A helical arginine, directly followed by a phenylalanine, was the landmark of the site on the target, an Hpt domain-containing protein from Raoultibacter. The binder was a nanobody (VHH) of 122 residues. All complexes described here were modelled, and every binding outcome is a prediction drawn from those models, not a measurement.

Target sequence: MLDETQIDDLIAHGVDYRGGVERFGGNAAMFEKFIFRYLDDDHYELLVQAIEAGDAEEGFRVAHTLKGVVGNLSFASYFELLEPLTEALRAGDIDAARPLMPSVAKAHEDVTAALERTRS

Starting nanobody: QVQLVESGGGLVQAGGSLRLSCAASGSIENFNNYGWYRQAPGKQRELVAVILTDGLTNYADSVEGRSTISSDNAKNTVYLQLSSLKPEDTAVYYCNAQSIDPRDPDERDNYWGQGTQVTVSS

Modelled complex:
């Protein structure tokens, strides 16, 4: 179970902790297990690779999955940034997707750093 | 719009097994996860197992190693296999489905079935 300082740090960096616990039926222990599994998820790296390759079809598959992952973990601002990215890739529009990546990268880095601080 | 219907509950001897089913219908394409919860008499409802849309699963400690959550996307059905059942597993088991719909950010979709009773006799 995380303490208040750890919870506040997560909230400040994009983890809607209270919404997430509520989503898991008030089970904070289960929610806390799930959020750290994000550190082992590779979909963000696969998304970066698909964008670099100009592969909108692969980019869409990965972005759609990543959106589901961060949504389940209540990474609310990250989820909202992924929505227009996912839709641009669904439409095959790699040129519309590319300028959205810096904000997505920041959201990824924020939650990752906060999770690493909390684990250690 | 969305219905979840549980089945497969019943009376079973300790040490036995059951497979619970949850059939989902309606506008289900946006669901991010399915979960199984249970509520024993006089206790609060507790999470038992979760399956995410990418197939990732997690289990409550009380059923770890004795349960498997799975899905059959062709049938829009989620299963909970329970084995090595104990009297303390006696509860009403509920299916849950959740989605995140950015077009309605103030009210996240959270759907429950009616429940199916599992009774484990010693």
């Amino acid at each position: 179970m995380l303490d208040e300082t750890q919870i506040d740090d997560l909230i400040a960096h994009g983890v809607d902790y209270r919404g997430g616990v509520e989503r898991f039926g008030g089970n904070a222990a289960m929610f806390e297990k799930f959020i750290f599994r994000y550190l082992d998820d590779d979909h963000y790296e696969l998304l970066v690779q698909a964008i670099e390759a100009g592969d909108a079809e692969e980019g869409f598959r990965v972005a759609h999955t990543l959106k589901g992952v961060v949504g389940n973990l209540s990474f609310a601002s990250y989820f909202e940034l992924l929505e227009p990215l996912t839709e641009a890739l669904r439409a095959g529009d790699i040129d519309a997707a590319r300028p959205l990546m810096p904000s997505v990268a920041k959201a990824h880095e924020d939650v990752t750093a906060a999770l690493e601080r909390t684990r250690s | 719009q969305v219905q979840l219907v549980e089945s497969g509950g019943g009376l079973v001897q300790a040490g036995g097994s059951l497979r619970l089913s949850c059939a989902a219908s309606g506008s289900i394409e946006n669901f991010n996860n399915y979960g199984w919860y249970r509520q024993a008499p006089g206790k609060q409802r507790e999470l038992v197992a979760v399956i995410l849309t990418d197939g990732l699963t997690n289990y409550a400690d009380s059923v770890e190693g004795r349960s498997t959550i799975s899905s059959d996307n062709a049938k829009n059905t989620v299963y909970l296999q329970l084995s090595s059942l104990k009297p303390e597993d006696t509860a009403v088991y509920y299916c849950n489905a959740q989605s995140i719909d950015p077009r309605d950010p103030d009210e996240r979709d959270n759907y429950w079935g009616q429940g199916t009773q599992v009774t484990v006799s010693s």

Residues are numbered sequentially along each chain, not by an antibody scheme. At the start, the nanobody's CDR2 and nearby framework covered target Phe24, Met30 and Phe34, with polar contacts to Lys33 and Arg37. CDR1 met target Asn72, and CDR3 lay across target Arg23, Gly71 and Phe79. Each variant was compared with the reference, the best design up to that point.

## Variant 1: N58G+P105N

Binder Asn58, in CDR2, packed against target Lys33 and Phe34, while Pro105, in CDR3, made no steady contact. Against the target, N58G+P105N made for a much better predicted binder, which became the reference.

Gly58 only grazed target Met30, Phe34 and Arg37, and Asn105 had no steady partner. CDR3 nevertheless gained contacts with target Gly68, Phe79 and the Arg23 side of the site, although some older contacts were lost. Removing a side chain may have let CDR2 settle, or replacing proline may have freed CDR3; the two effects could not be separated.

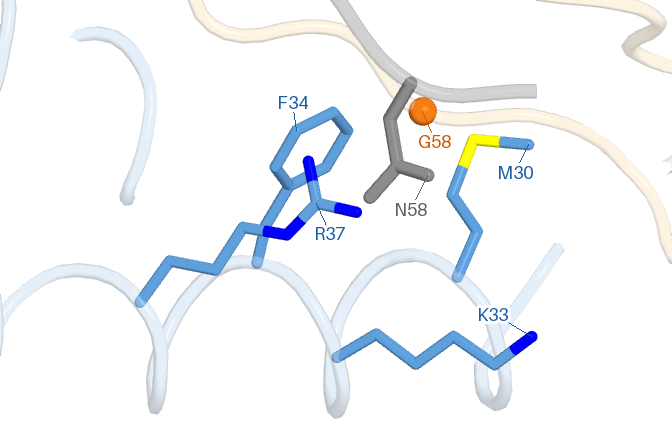
N58G beside target Met30, Lys33, Phe34 and Arg37, with the old side chain gray, the new residue orange and the target blue. These views use one predicted model apiece and draw its polar contacts as dashes; the text goes by what most predictions agree on, which may be fewer bonds.

## Variant 2: V50W+L52N+L56E

In CDR2, Val50 rested on target Phe24, Met30 and Phe34, Leu52 on Phe34 and Asn72, and Leu56 on Phe34 and Arg37. The triple mutation was evaluated for its effect on binding, and the prediction was strongly unfavorable.

No reliable pose emerged. Tryptophan may have been too bulky, and the polar replacements may have suited the aromatic patch poorly, but no single mutation could be blamed.

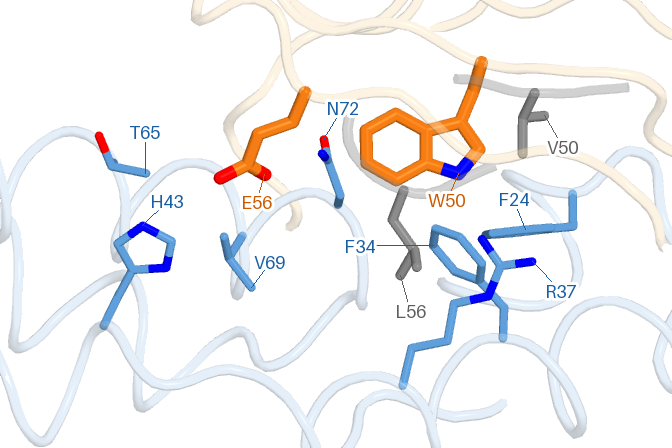
V50W and L56E with target Phe24, Phe34, Arg37 and neighboring residues.

## Variant 3: V50M

Here only Val50, the binder residue over target Phe24, Met30 and Phe34, was changed. The V50M variant, set against the reference, was predicted to be a roughly equivalent binder and was not retained.

Met50 packed only on target Phe24, while binder Asp101 gained a backbone hydrogen bond to target Arg23. A longer, flexible hydrophobic side chain was apparently tolerated without advantage.

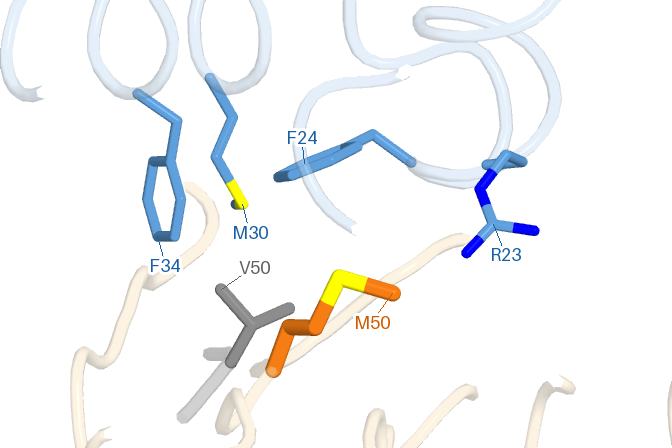
V50M among target Arg23, Phe24, Met30 and Phe34.

## Variant 4: Y59L

Tyr59, in CDR2, brushed target Met30 and Lys33. In the Y59L variant, predicted recognition of the target was about equal to that of the reference, so tyrosine stayed.

Leu59 just reached target Met30. The ring probably contributed little at this peripheral position.

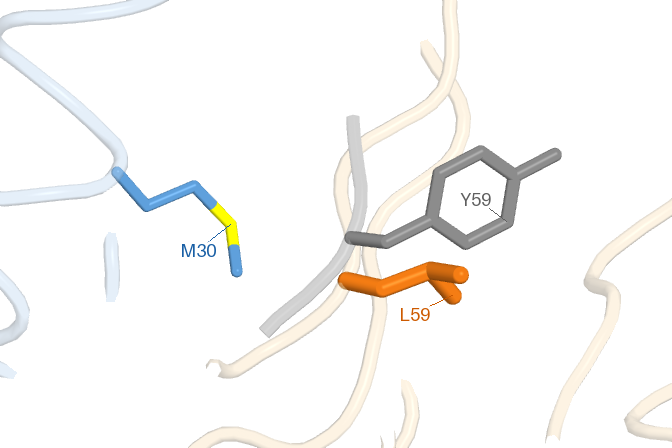
Y59L next to target Met30.

## Variant 5: N33L+D54E+G58Y

Asn33, in CDR1, lightly touched target Arg23 and Asn72. In CDR2, Asp54 sat near the like charge of target Asp41, and Gly58 skimmed Met30, Phe34 and Arg37. Together the mutations made for a worse predicted binder and were dropped.

The pose shifted. Leu33 packed on target Asn72, Glu54 hydrogen-bonded to His64, and Tyr58 lay on Phe34. However, binder Val50 and Leu52 both lost Phe34, and Val50 also lost Phe24. The large tyrosine may have displaced them, in which case the new contacts came at the expense of more useful packing.

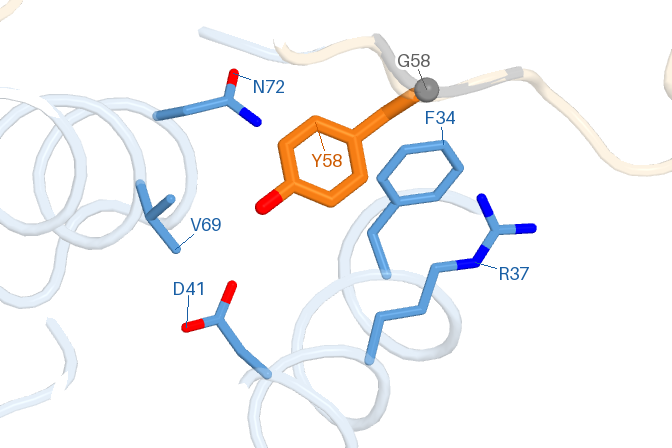
G58Y near target Phe34, Arg37, Asp41, Val69 and Asn72, with the old binder laid onto the new pose.

## Variant 6: L56S

Leu56, in CDR2, packed on target Phe34 and Arg37. When L56S was evaluated, the predicted effect on binding was favorable, and the variant became the reference.

Ser56 barely reached either residue, but binder Thr53 gained a hydrogen bond to target Asn72. A small polar side chain may have suited the charged rim better and let the loop adjust. More packing at a position was not necessarily better packing.

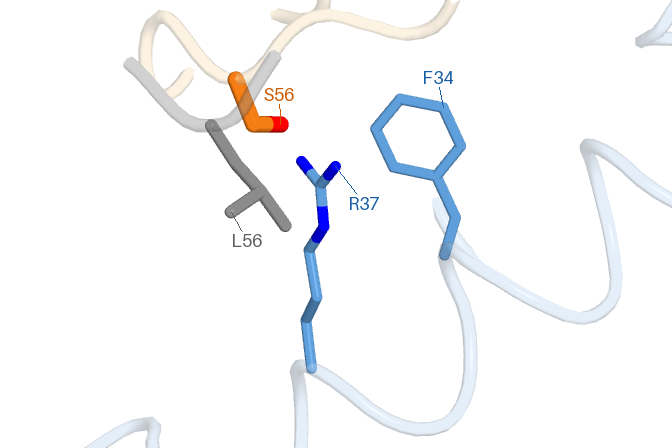
L56S beside target Phe34 and Arg37.

## Variant 7: T53S+D106R+E107L

Thr53, in CDR2, hydrogen-bonded to target Asn72, whereas Asp106 and Glu107, in CDR3, had no steady contacts. Set against the reference, this variant was a stronger predicted binder, and all three mutations were carried forward.

Ser53 kept the hydrogen bond, Arg106 found no steady partner, and Leu107 grazed target Glu22. Elsewhere, contacts with target Asn27 and Lys33 appeared while others faded. Removing acidic residues near target Glu22 may have eased repulsion, but the contacts gave no clear explanation.

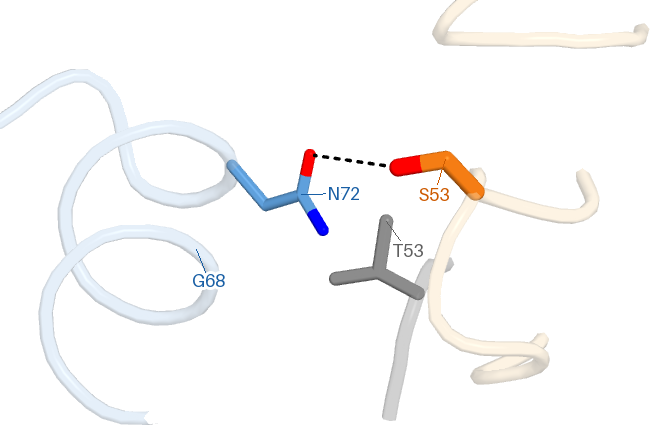
T53S with target Gly68 and Asn72.

## Variant 8: D54R+S56N+P102V

In CDR2, Asp54 now hydrogen-bonded to target Asn72, and Ser56 lightly touched Phe34 and Arg37. Pro102, in CDR3, packed on target Phe79. With all three replaced, predicted recognition was far poorer, and the reference stood.

Arg54 bonded to the backbone of target His64 instead, Asn56 packed on Phe34 and bonded to Arg37, and Val102 touched Gly71 and Phe79. Binder Arg103 lost its packing on target Glu83. The new contacts looked reasonable and did not explain the decline; crowding in CDR2 and loss of proline's rigidity were both possible causes.

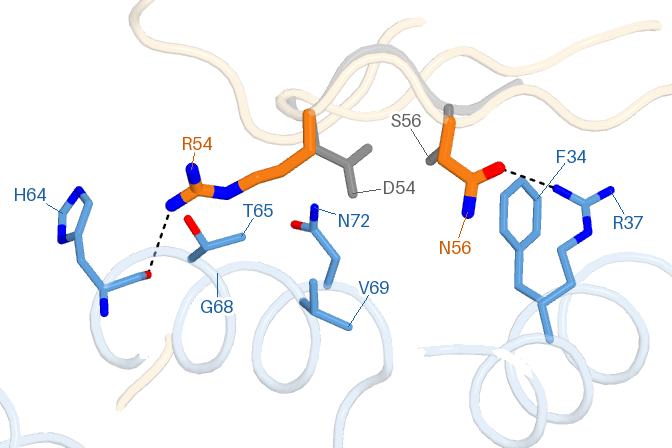
D54R and S56N with target Phe34, Arg37, His64, Asn72 and nearby residues.

## Variant 9: G58D+Q98R+P102V

Binder Gly58 lay just within reach of target Met30, Phe34 and Arg37. In CDR3, Gln98 packed on target Arg23 and hydrogen-bonded to its backbone, and Pro102 rested on Phe79. These mutations made for a much worse predicted binder and were discarded.

Asp58 formed a salt bridge with target Arg37, Arg98 formed another with Glu22, and Val102 spread over Gly71, Ala76 and Phe79. Yet target Arg23 lost its hydrogen bonds to binder positions 98 and 105. The salt bridges apparently could not repay that loss, or the cost of placing a carboxylate against the hydrophobic patch.

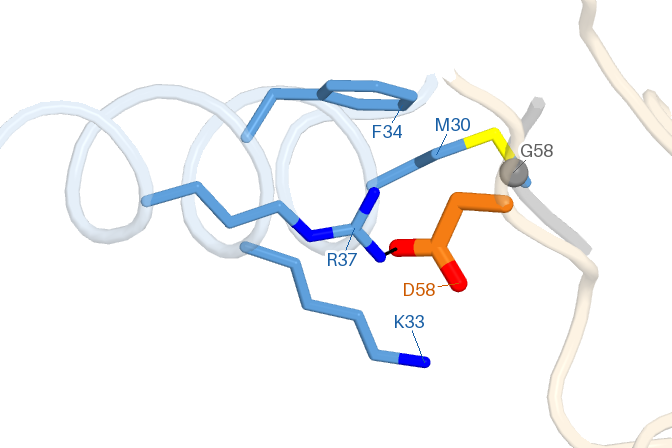
G58D facing target Met30, Lys33, Phe34 and Arg37.

## Variant 10: Q98D+P102V

Binder Gln98, bonded to the backbone of target Arg23, and Pro102, on target Phe79, were now changed without touching CDR2. The predicted effect on binding was unfavorable, and neither mutation was kept.

Asp98 scarcely reached target Glu22 and Arg23, while Val102 packed on Ser74, Ala76 and Phe79. Binder Asn105 lost its hydrogen bonds to target Asp16 and Arg23. Disruption around Arg23 was again a plausible cause, though the valine's share was unknown.

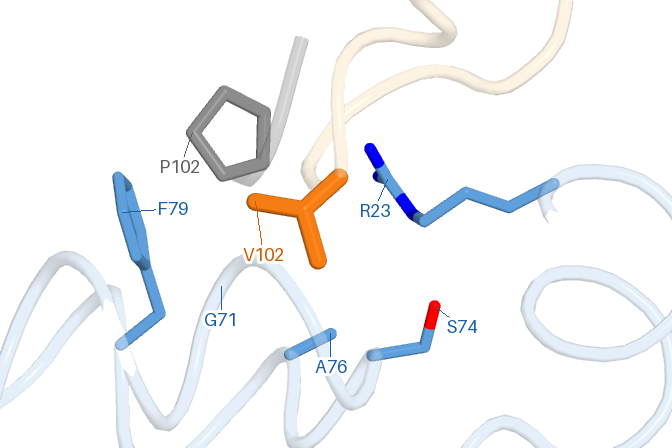
P102V with target Arg23, Gly71, Ser74, Ala76 and Phe79.

## Variant 11: Y34I

Tyr34, in CDR1, had no steady contact with the target. The Y34I variant was predicted to be a stronger binder than the reference and replaced it.

Ile34 made no steady contact either. Binder Asn105 gained a backbone hydrogen bond to target Arg23 but lost its packing on Asp16, and binder Ile100 eased off Arg23. The effect was presumably indirect, perhaps through packing within the nanobody that repositioned its loops.

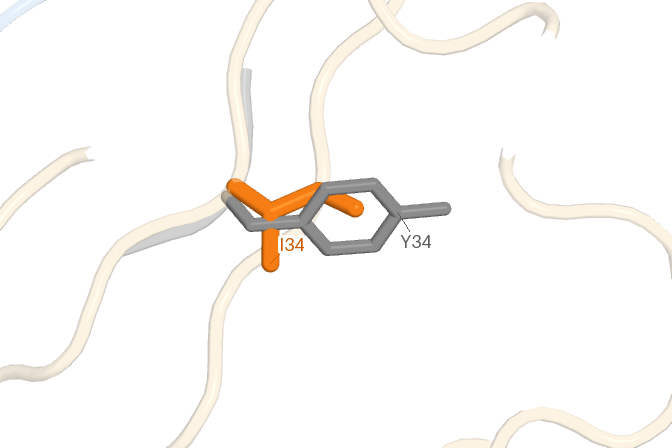
Y34I, with no target residue close enough to be drawn.

## Variant 12: Q98D

Binder Gln98, still hydrogen-bonded to the backbone of target Arg23, was mutated alone. In the Q98D variant, predicted recognition was far poorer, so glutamine remained.

Asp98 hardly touched target Arg23, and the backbone bond from binder Asn105 to that residue also vanished. An acid might seem a natural partner for arginine, but glutamine had been addressing the main chain. Aspartate is shorter and cannot donate a hydrogen bond from its charged side chain, which probably accounted for the loss.

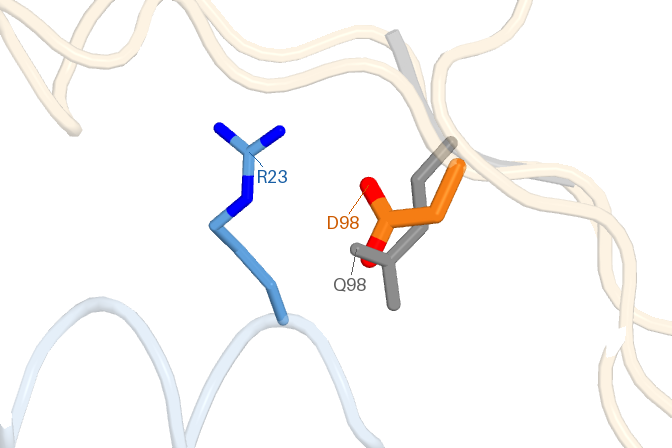
Q98D beside target Arg23.

## Variant 13: P102F+R103A+L107Q

In CDR3, Pro102 packed on target Gly71 and Phe79, and Leu107 on Arg23. Binder Arg103 lay against target Phe79 and Glu80 and formed a salt bridge with Glu83. The mutations made for a worse predicted binder and were not adopted.

Phe102 and Gln107 kept their predecessors' partners, but Ala103 only brushed target Glu80. Losing the arginine's packing and charge pairing was the most visible cost, although replacing proline may also have mattered.

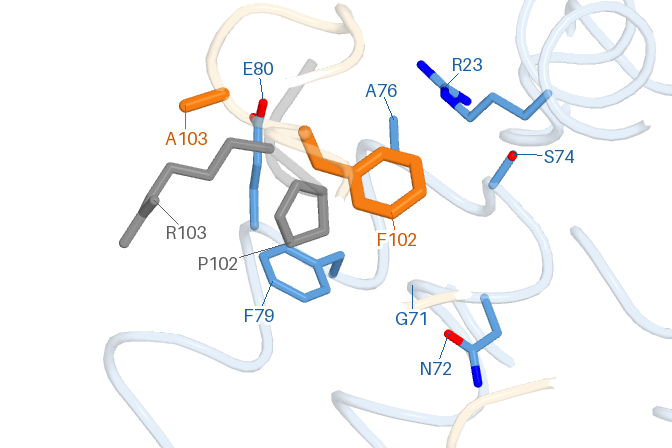
P102F and R103A with target Gly71, Phe79, Glu80 and surrounding residues.

## Variant 14: D54G+I100L+D104T

All three original residues made only glancing contacts: Asp54, in CDR2, with target Val69 and Asn72, and in CDR3, Ile100 with target Arg23 and Gly71 and Asp104 with target Asp16 and Ala76. The predicted effect on binding was favorable, and this variant became the reference.

Gly54 had no steady contact, Leu100 packed on target Arg23, and Thr104 grazed Phe79. New hydrogen bonds joined the backbone of binder Ser53 to target Asn72, binder Ser56 to target Arg37, and binder Asn105 to the backbone of target Gly71. Shedding poorly paired charges and improving the fit on Arg23 may have helped both loops settle, but the credit belonged to the set.

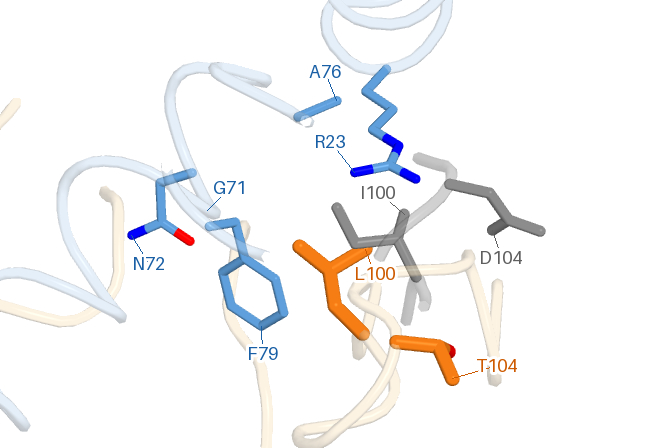
I100L and D104T with target Arg23, Gly71, Asn72, Ala76 and Phe79.

## Variant 15: N105A

Asn105, in CDR3, bonded through its backbone to target Arg23 and through its side chain to the backbone of Gly71, while packing on Gly71 and Phe79. The N105A variant, set against the reference, was a weaker predicted binder, and asparagine was kept.

Ala105 retained only the packing on target Phe79. Hydrogen bonds from binder Asn33 to target Arg23 and from the Ser53 backbone to target Asn72 also disappeared, despite small gains elsewhere. The amide probably tied CDR3 across the site in a way a methyl group could not.

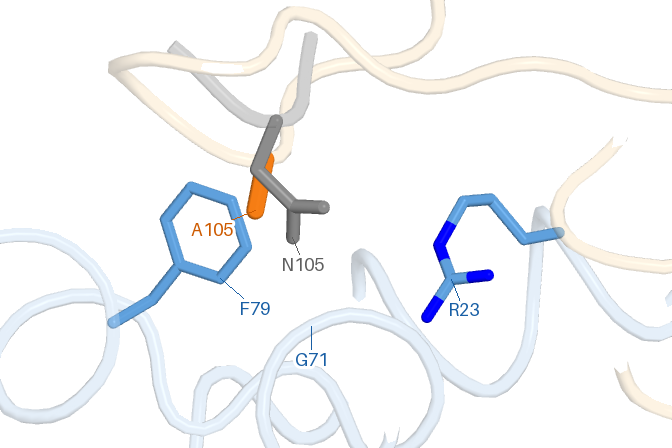
N105A among target Arg23, Gly71 and Phe79.

## The resulting design

The best design was variant 14, carrying Y34I+T53S+D54G+L56S+N58G+I100L+D104T+P105N+D106R+E107L. It was predicted to bind far better than the starting nanobody, with a confidently modelled interface.

Final nanobody: QVQLVESGGGLVQAGGSLRLSCAASGSIENFNNIGWYRQAPGKQRELVAVILSGGSTGYADSVEGRSTISSDNAKNTVYLQLSSLKPEDTAVYYCNAQSLDPRTNRLRDNYWGQGTQVTVSS

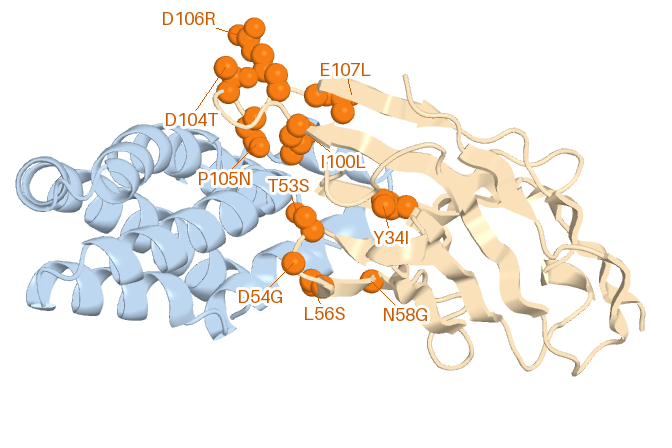
The final complex, with the target pale blue, the binder pale orange and the side chains that differ from the start as orange spheres.

## What the target asked of a binder

The predictions favored neutral amides at binder positions 98 and 105, where glutamine and asparagine bonded to the backbone of target Arg23 and Gly71, respectively. Both were supported by single mutations. Leu100 packed on target Arg23 beside them. Binder Pro102 and Arg103 were best left alone, although neither was tested in isolation.

Over target Phe24, Met30 and Phe34, the models favored moderately sized hydrophobic side chains: binder Leu47, Val50 and Leu52, with methionine tolerated at 50. Around these, CDR2 did best with small residues, namely serines at 53 and 56, bonding to target Asn72 and Arg37, and glycines at 54 and 58. Only Ser56 was tested alone. Framework Asp61 and Glu64 paired with target Lys33, and away from the interface, isoleucine was preferred to tyrosine at binder position 34.

The predictions disfavored aspartate at binder position 98 and alanine at 105. They also disfavored combinations that enlarged the small CDR2 residues, put bulky and polar groups on the aromatic patch, or gained salt bridges while giving up the hydrogen bonds to target Arg23.